Substitutions in a nanobody designed against Migration and invasion enhancer 1

Target, Migration and invasion enhancer 1 from Chironomidae (possibly a single domain): MESKLNEKHKVNVDIEYCGVCDFKRQCNELKTFLENSSSDADVSCTVGRRGAFEVKINNVLVHSKLQTIAFPDHQDIADNVKLCKEGKEMKSVKQQTITDCCIS

Starting nanobody (VHH): QVQLVESGGGLVQAGGSLRLSCAASGSISDIQEIGWYRQAPGKQREVVATSNIYGDPYYADSVKGRFTISRDNDKNTVDLQMNNLKPEDTADYYCRAIRLDSSGTYRTYWGQGTQVTVSS

Numbering is sequential along each chain and follows no antibody scheme. All structures and outcomes come from computation and interface scoring, not from experiment.

The site combines a target strand carrying V60, L61 and V62 with loop residues N59 and E89 to S92. The starting binder engages it mainly through CDR3. Binder Y106 lies against target V60, V62, M90 and K91, while the backbones of binder G104 and Y106 hydrogen bond to those of target S92 and M90. Binder R107 forms a salt bridge with target E89. This design is the first reference.

(1) Y to L at position 54 (CDR2) with Y to G at position 106 (CDR3) is far inferior by the score. The tyrosines contact target Q67 and the hydrophobic patch around V62, respectively, and the variant cannot be placed reliably. Glycine probably leaves the patch uncovered, although either substitution could be responsible.

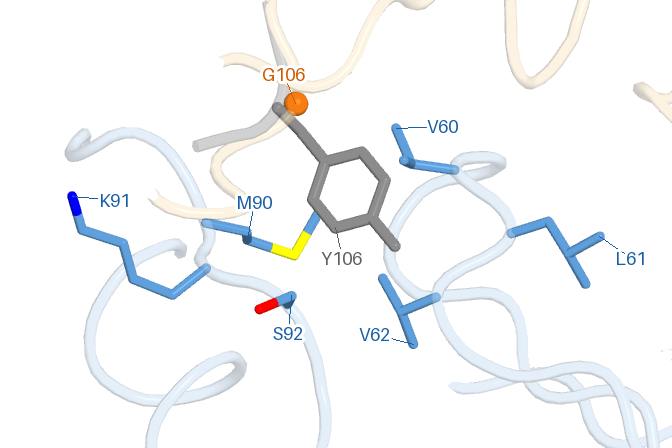
Y to G at position 106, overlaid on the reference pose, with the old side chain gray, the new residue orange and target V60 to V62 and M90 to S92 blue. Throughout, dashed lines are the polar contacts of just the one model drawn; only those that persist from model to model count as bonds in the text.

(2) D to G at position 56 (CDR2) with Y to W at position 106 is also far inferior. Binder D56 only grazes target R49 in the reference, and no dependable pose emerges for the variant. Tryptophan may be too bulky for the patch, or glycine may loosen CDR2.

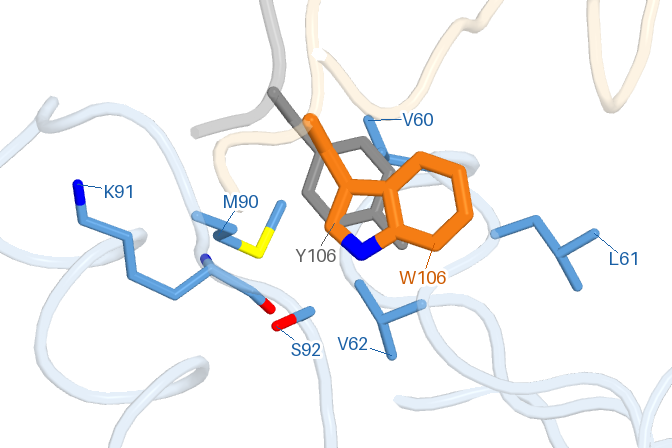
Y to W at position 106, beside target V60, V62, M90 and K91.

(3) Y to T at position 54 with Y to F at position 106 is superior by the score and becomes the reference. Binder T54 retains contact with target Q67 and adds a hydrogen bond to R49. Binder F106 keeps the backbone bond and the packing against target V62, M90 and K91, exchanging V60 for S92. Binder Q32 gains a hydrogen bond to the target L61 backbone, and target E89 gains one from the binder T108 backbone while losing packing with binder R107. A ring without a hydroxyl may suit the nonpolar patch, but neither substitution is tested alone.

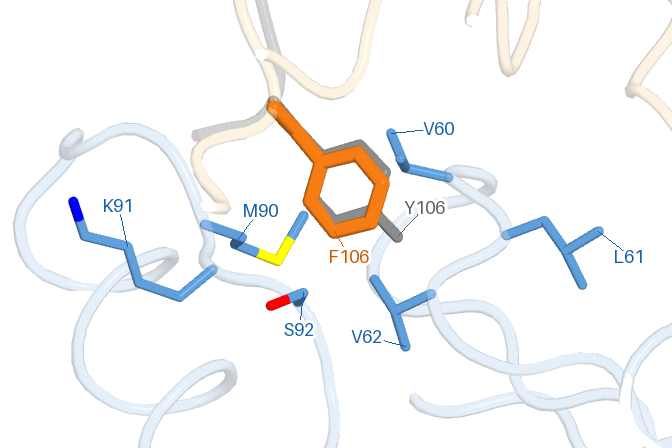
Y to F at position 106, with target V60, V62 and M90 to S92.

(4) T to K at position 105 with F to N at position 106, both in CDR3, scores as far inferior. Binder T105 hydrogen bonds to target K91 in the reference, whereas the variant has no reliable pose. Lysine could repel K91, and asparagine is a small, polar replacement for a ring on a hydrophobic surface.

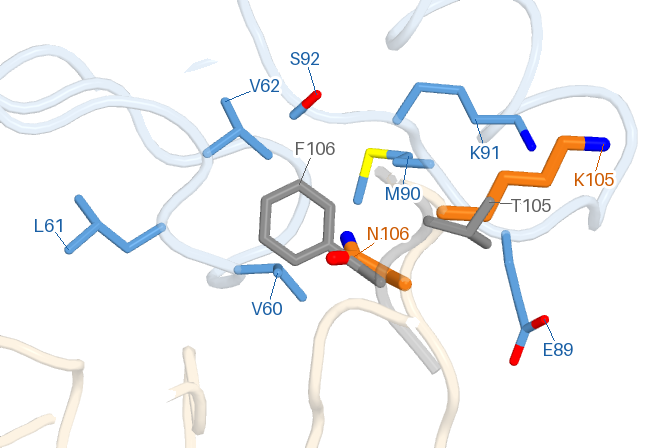
T to K at position 105 and F to N at position 106, overlaid on the reference pose near target V62 and E89 to S92.

(5) L to D at position 100 with T to V at position 108, both in CDR3, is far inferior by the score. Binder L100 rests on target S92 and T108 bonds to target E89, but the variant's contacts are uncertain. Valine could still make that backbone bond, which casts some suspicion on the new charge at 100.

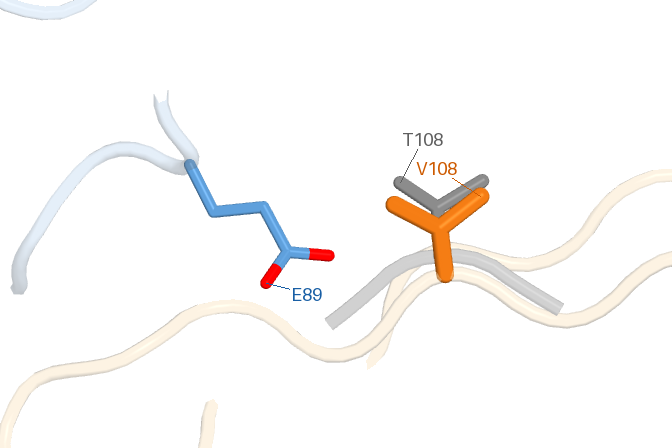
T to V at position 108, overlaid on the reference pose beside target E89.

(6) Combining I to L at position 53 (CDR2) with F to Y at position 106 gives a far inferior variant. Binder I53 contacts target Q67 in the reference, and the variant is not convincingly docked. Tyrosine fits at 106 in the starting design, so the contacts do not explain so large a loss.

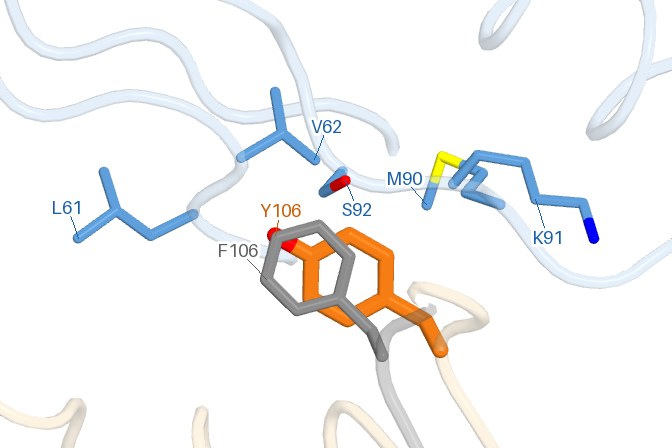
F to Y at position 106, with target L61, V62 and M90 to S92.

(7) E to N at position 33 with I to V at position 34, both in CDR1, is superior by the score, and both are carried forward. Binder E33 only brushes the target, whereas N33 hydrogen bonds to the target N59 backbone and lies against V60. Position 34 makes no steady contact in either form. Binder N52 gains bonds to the target N59 and L61 backbones, binder D56 no longer sits near the like-charged target E16, and binder T54 loses its bond to target R49. A shorter, neutral residue at 33 plausibly allows a closer fit, though V34 may contribute indirectly.

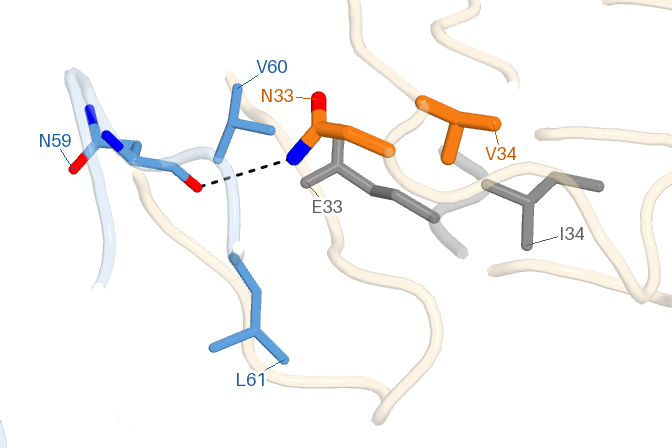
E to N at position 33 and I to V at position 34, with target N59, V60 and L61.

(8) Q to A at position 32 (CDR1) is far inferior by the score. Alanine cannot make glutamine's side-chain hydrogen bond to the target L61 backbone, and no trustworthy pose results. The glutamine appears to matter, whether through that bond or through the shape it gives the loop.

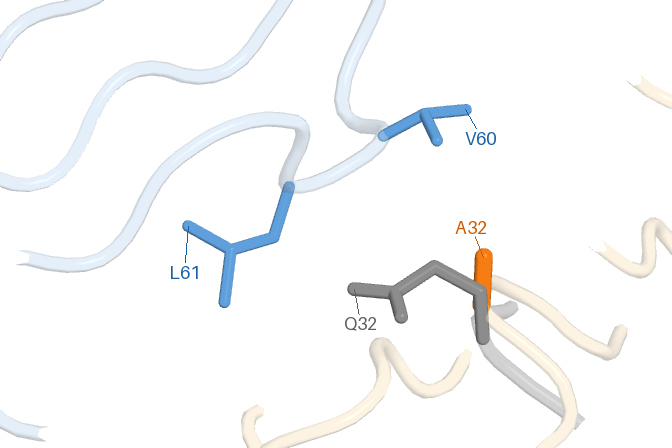
Q to A at position 32, overlaid on the reference pose near target V60 and L61.

(9) With I to H at position 53 and D to E at position 56, the variant is far inferior. Binder I53 scarcely reaches target Q67, while H53 hydrogen bonds to it and contacts target L61. Either acid at 56 forms a salt bridge with target K56. Binder Q32 loses its bond, but the contacts do not clearly account for the size of the decline.

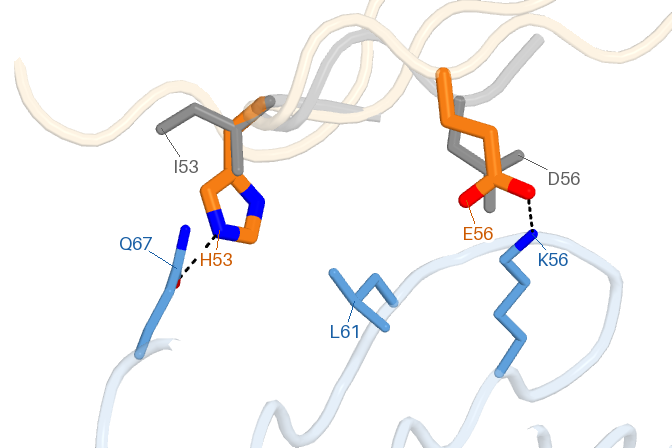
I to H at position 53 and D to E at position 56, with target K56, L61 and Q67.

(10) N to L at position 52 (CDR2) is far inferior by the score. Asparagine bonds to the target N59 and L61 backbones and contacts V60 and L61, whereas leucine retains only the L61 packing. The hydrogen bond of binder N33 and the salt bridge of binder D56 also disappear. Exposed target backbone seems to need a polar partner here.

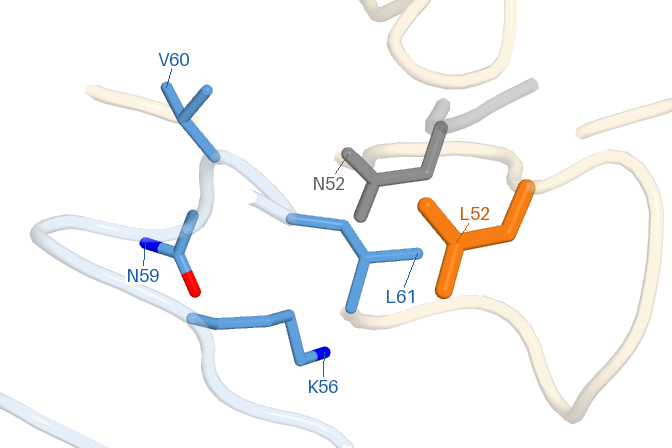
N to L at position 52, with target K56 and N59 to L61.

(11) D to L at position 56 with G to S at position 104 (CDR3) proves far inferior. Leucine cannot keep the salt bridge to target K56, and serine may strain the loop where binder G104 pairs with target S92. The variant has no reliable pose, and the two effects cannot be separated.

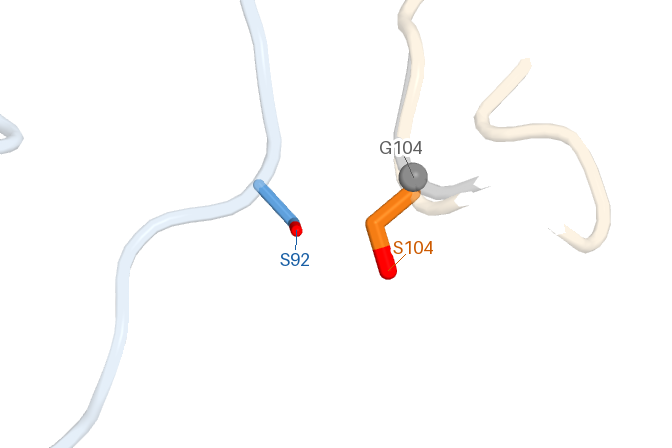
G to S at position 104, overlaid on the reference pose beside target S92.

(12) L to F at position 100 with G to E at position 104 is likewise far inferior. Both original residues meet target S92, and the variant's placement is uncertain. Two larger side chains may crowd this part of CDR3.

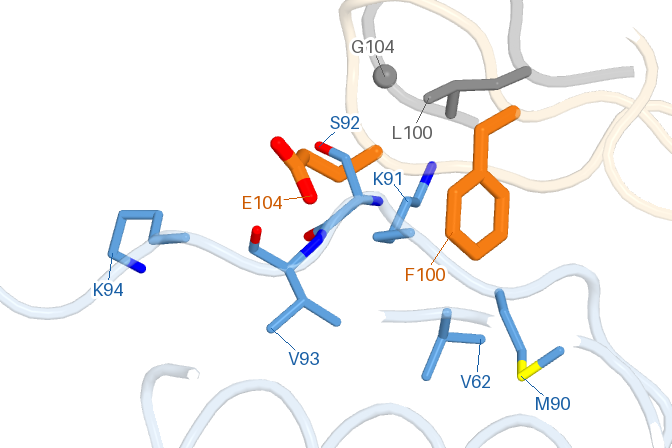
L to F at position 100 and G to E at position 104, overlaid on the reference pose near target V62 and M90 to K94.

(13) G to Y at position 104 is inferior by the score. The backbone bond to target S92 survives, and binder F106 gains contact with S92, so the contacts do not explain the loss. The loop may prefer a conformation that glycine adopts more easily.

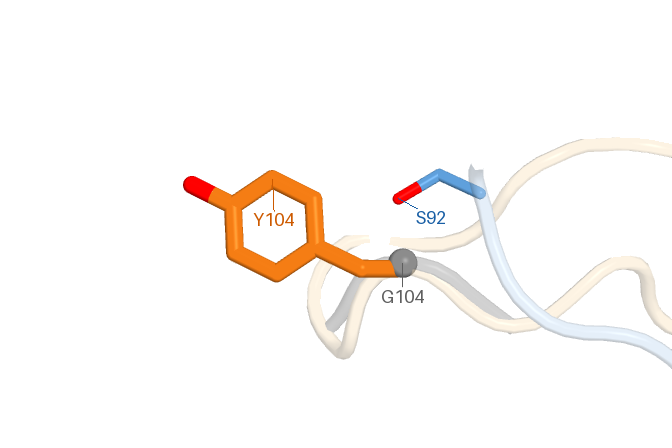
G to Y at position 104, beside target S92.

(14) Y to S at position 58 (CDR2) yields an inferior variant. The tyrosine lies against target N59, which serine hardly reaches. Binder Q32 and N52 each lose a bond to the target backbone, and binder N33 leaves target V60, suggesting that a longer side chain at 58 supports its neighbours.

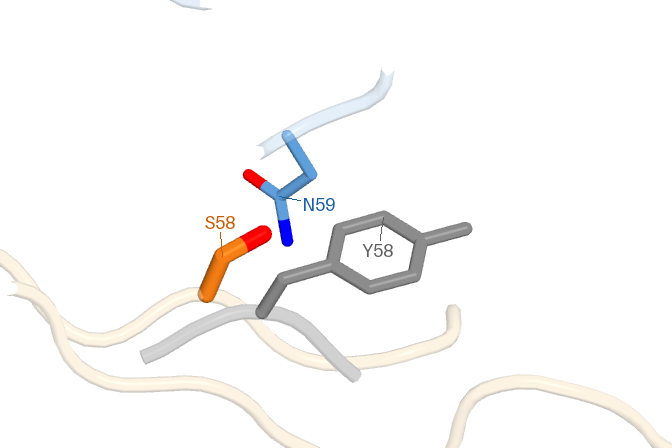
Y to S at position 58, beside target N59.

(15) T to Y at position 54 with F to Y at position 106, restoring both starting residues, is far inferior by the score. Binder Y54 contacts target L61, S64 and Q67, where T54 makes little contact, and binder Y106 adds target V60. However, binder Q32, N33 and N52 lose the same contacts as in variant 14. The added bulk may displace them from the strand.

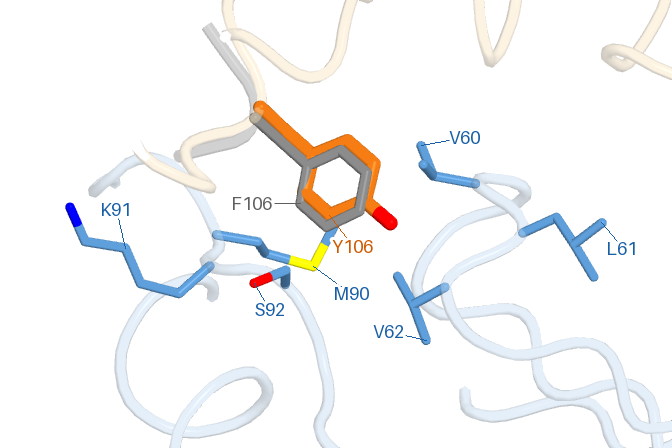
F to Y at position 106, with target V60, V62, M90 and K91.

(16) Y to E at position 58 is about equivalent by the score and is not retained. Packing against target N59 gives way to a salt bridge with target K56, which binder D56 loses, while binder T54 regains its bond to target R49. The gains and losses appear to cancel.

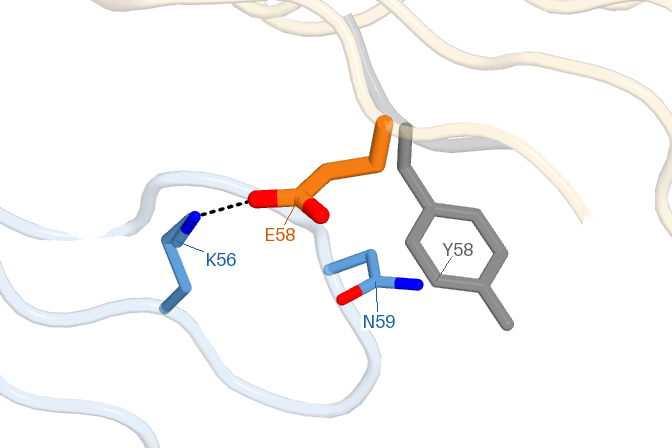
Y to E at position 58, with target K56 and N59.

(17) R to Q at position 107 (CDR3) is far inferior by the score. The salt bridge with target E89 dwindles to a marginal contact, and the binder shifts. The charge pair probably helps hold CDR3 in position.

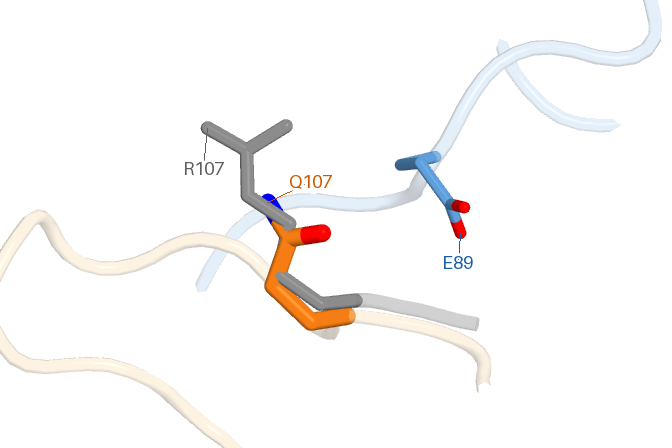
R to Q at position 107, beside target E89.

(18) Q to A at position 32 with T to D at position 54 scores as far inferior. Binder Q32 bonds to target L61 in the reference, T54 lightly touches target L61 and Q67, and the variant has no dependable pose. The alanine alone suffices for such a loss in variant 8, so the effect of aspartate is unknown.

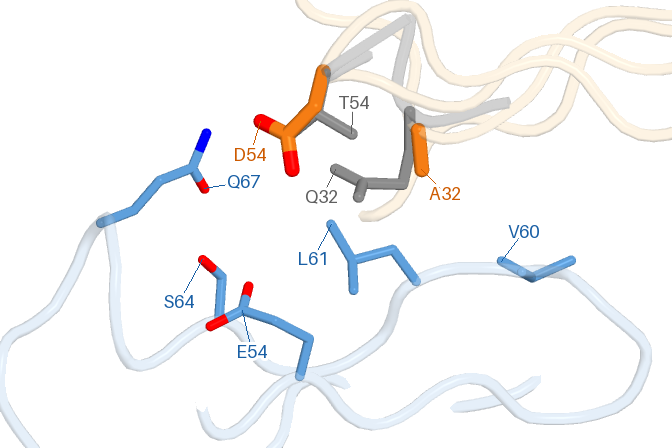
Q to A at position 32 and T to D at position 54, overlaid on the reference pose near target E54, L61, S64 and Q67.

(19) N to L at position 33 is superior by the score and becomes the reference. Leucine gives up the bond to the target N59 backbone and packs against both N59 and V60. Binder T50 and N52 gain hydrogen bonds to target N59, while binder Q32 and N52 lose theirs to the target L61 backbone. A closer fit around N59 seems to outweigh these losses, so the Q32 bond is not itself indispensable.

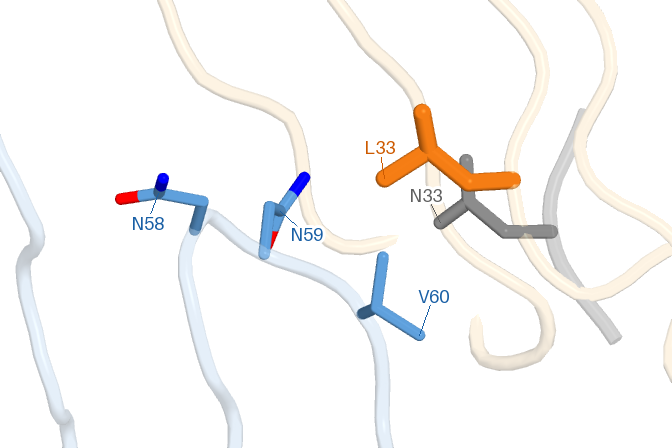
N to L at position 33, with target N58, N59 and V60.

The best design is variant 19, which carries L33, V34, T54 and F106 and is far superior to the start by the score, with a confidently predicted interface.

Final sequence: QVQLVESGGGLVQAGGSLRLSCAASGSISDIQLVGWYRQAPGKQREVVATSNITGDPYYADSVKGRFTISRDNDKNTVDLQMNNLKPEDTADYYCRAIRLDSSGTFRTYWGQGTQVTVSS

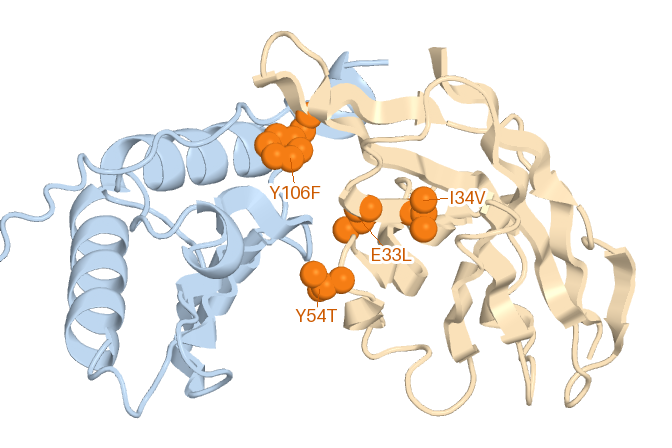
The final complex, with the target pale blue, the binder pale orange and side chains that differ from the start as orange spheres.

The predictions favor a binder that engages two neighbouring areas. At target V60, V62 and E89 to S92, they favor phenylalanine at binder position 106, glycine at 104 and positively charged arginine at 107, with backbone hydrogen bonds from 104, 106 and 108. Around target N59, they favor nonpolar leucine at binder position 33, hydrogen-bonding asparagine at 52, tyrosine or glutamate at 58, and an acid within reach of target K56, with binder Q32 retained.

The single substitutions predicted to be worth avoiding are alanine at 32, leucine at 52, serine at 58, tyrosine at 104 and glutamine at 107. Replacing binder I53, T54, D56, L100, T105, F106 or T108 is also disfavored, although that evidence comes only from paired substitutions.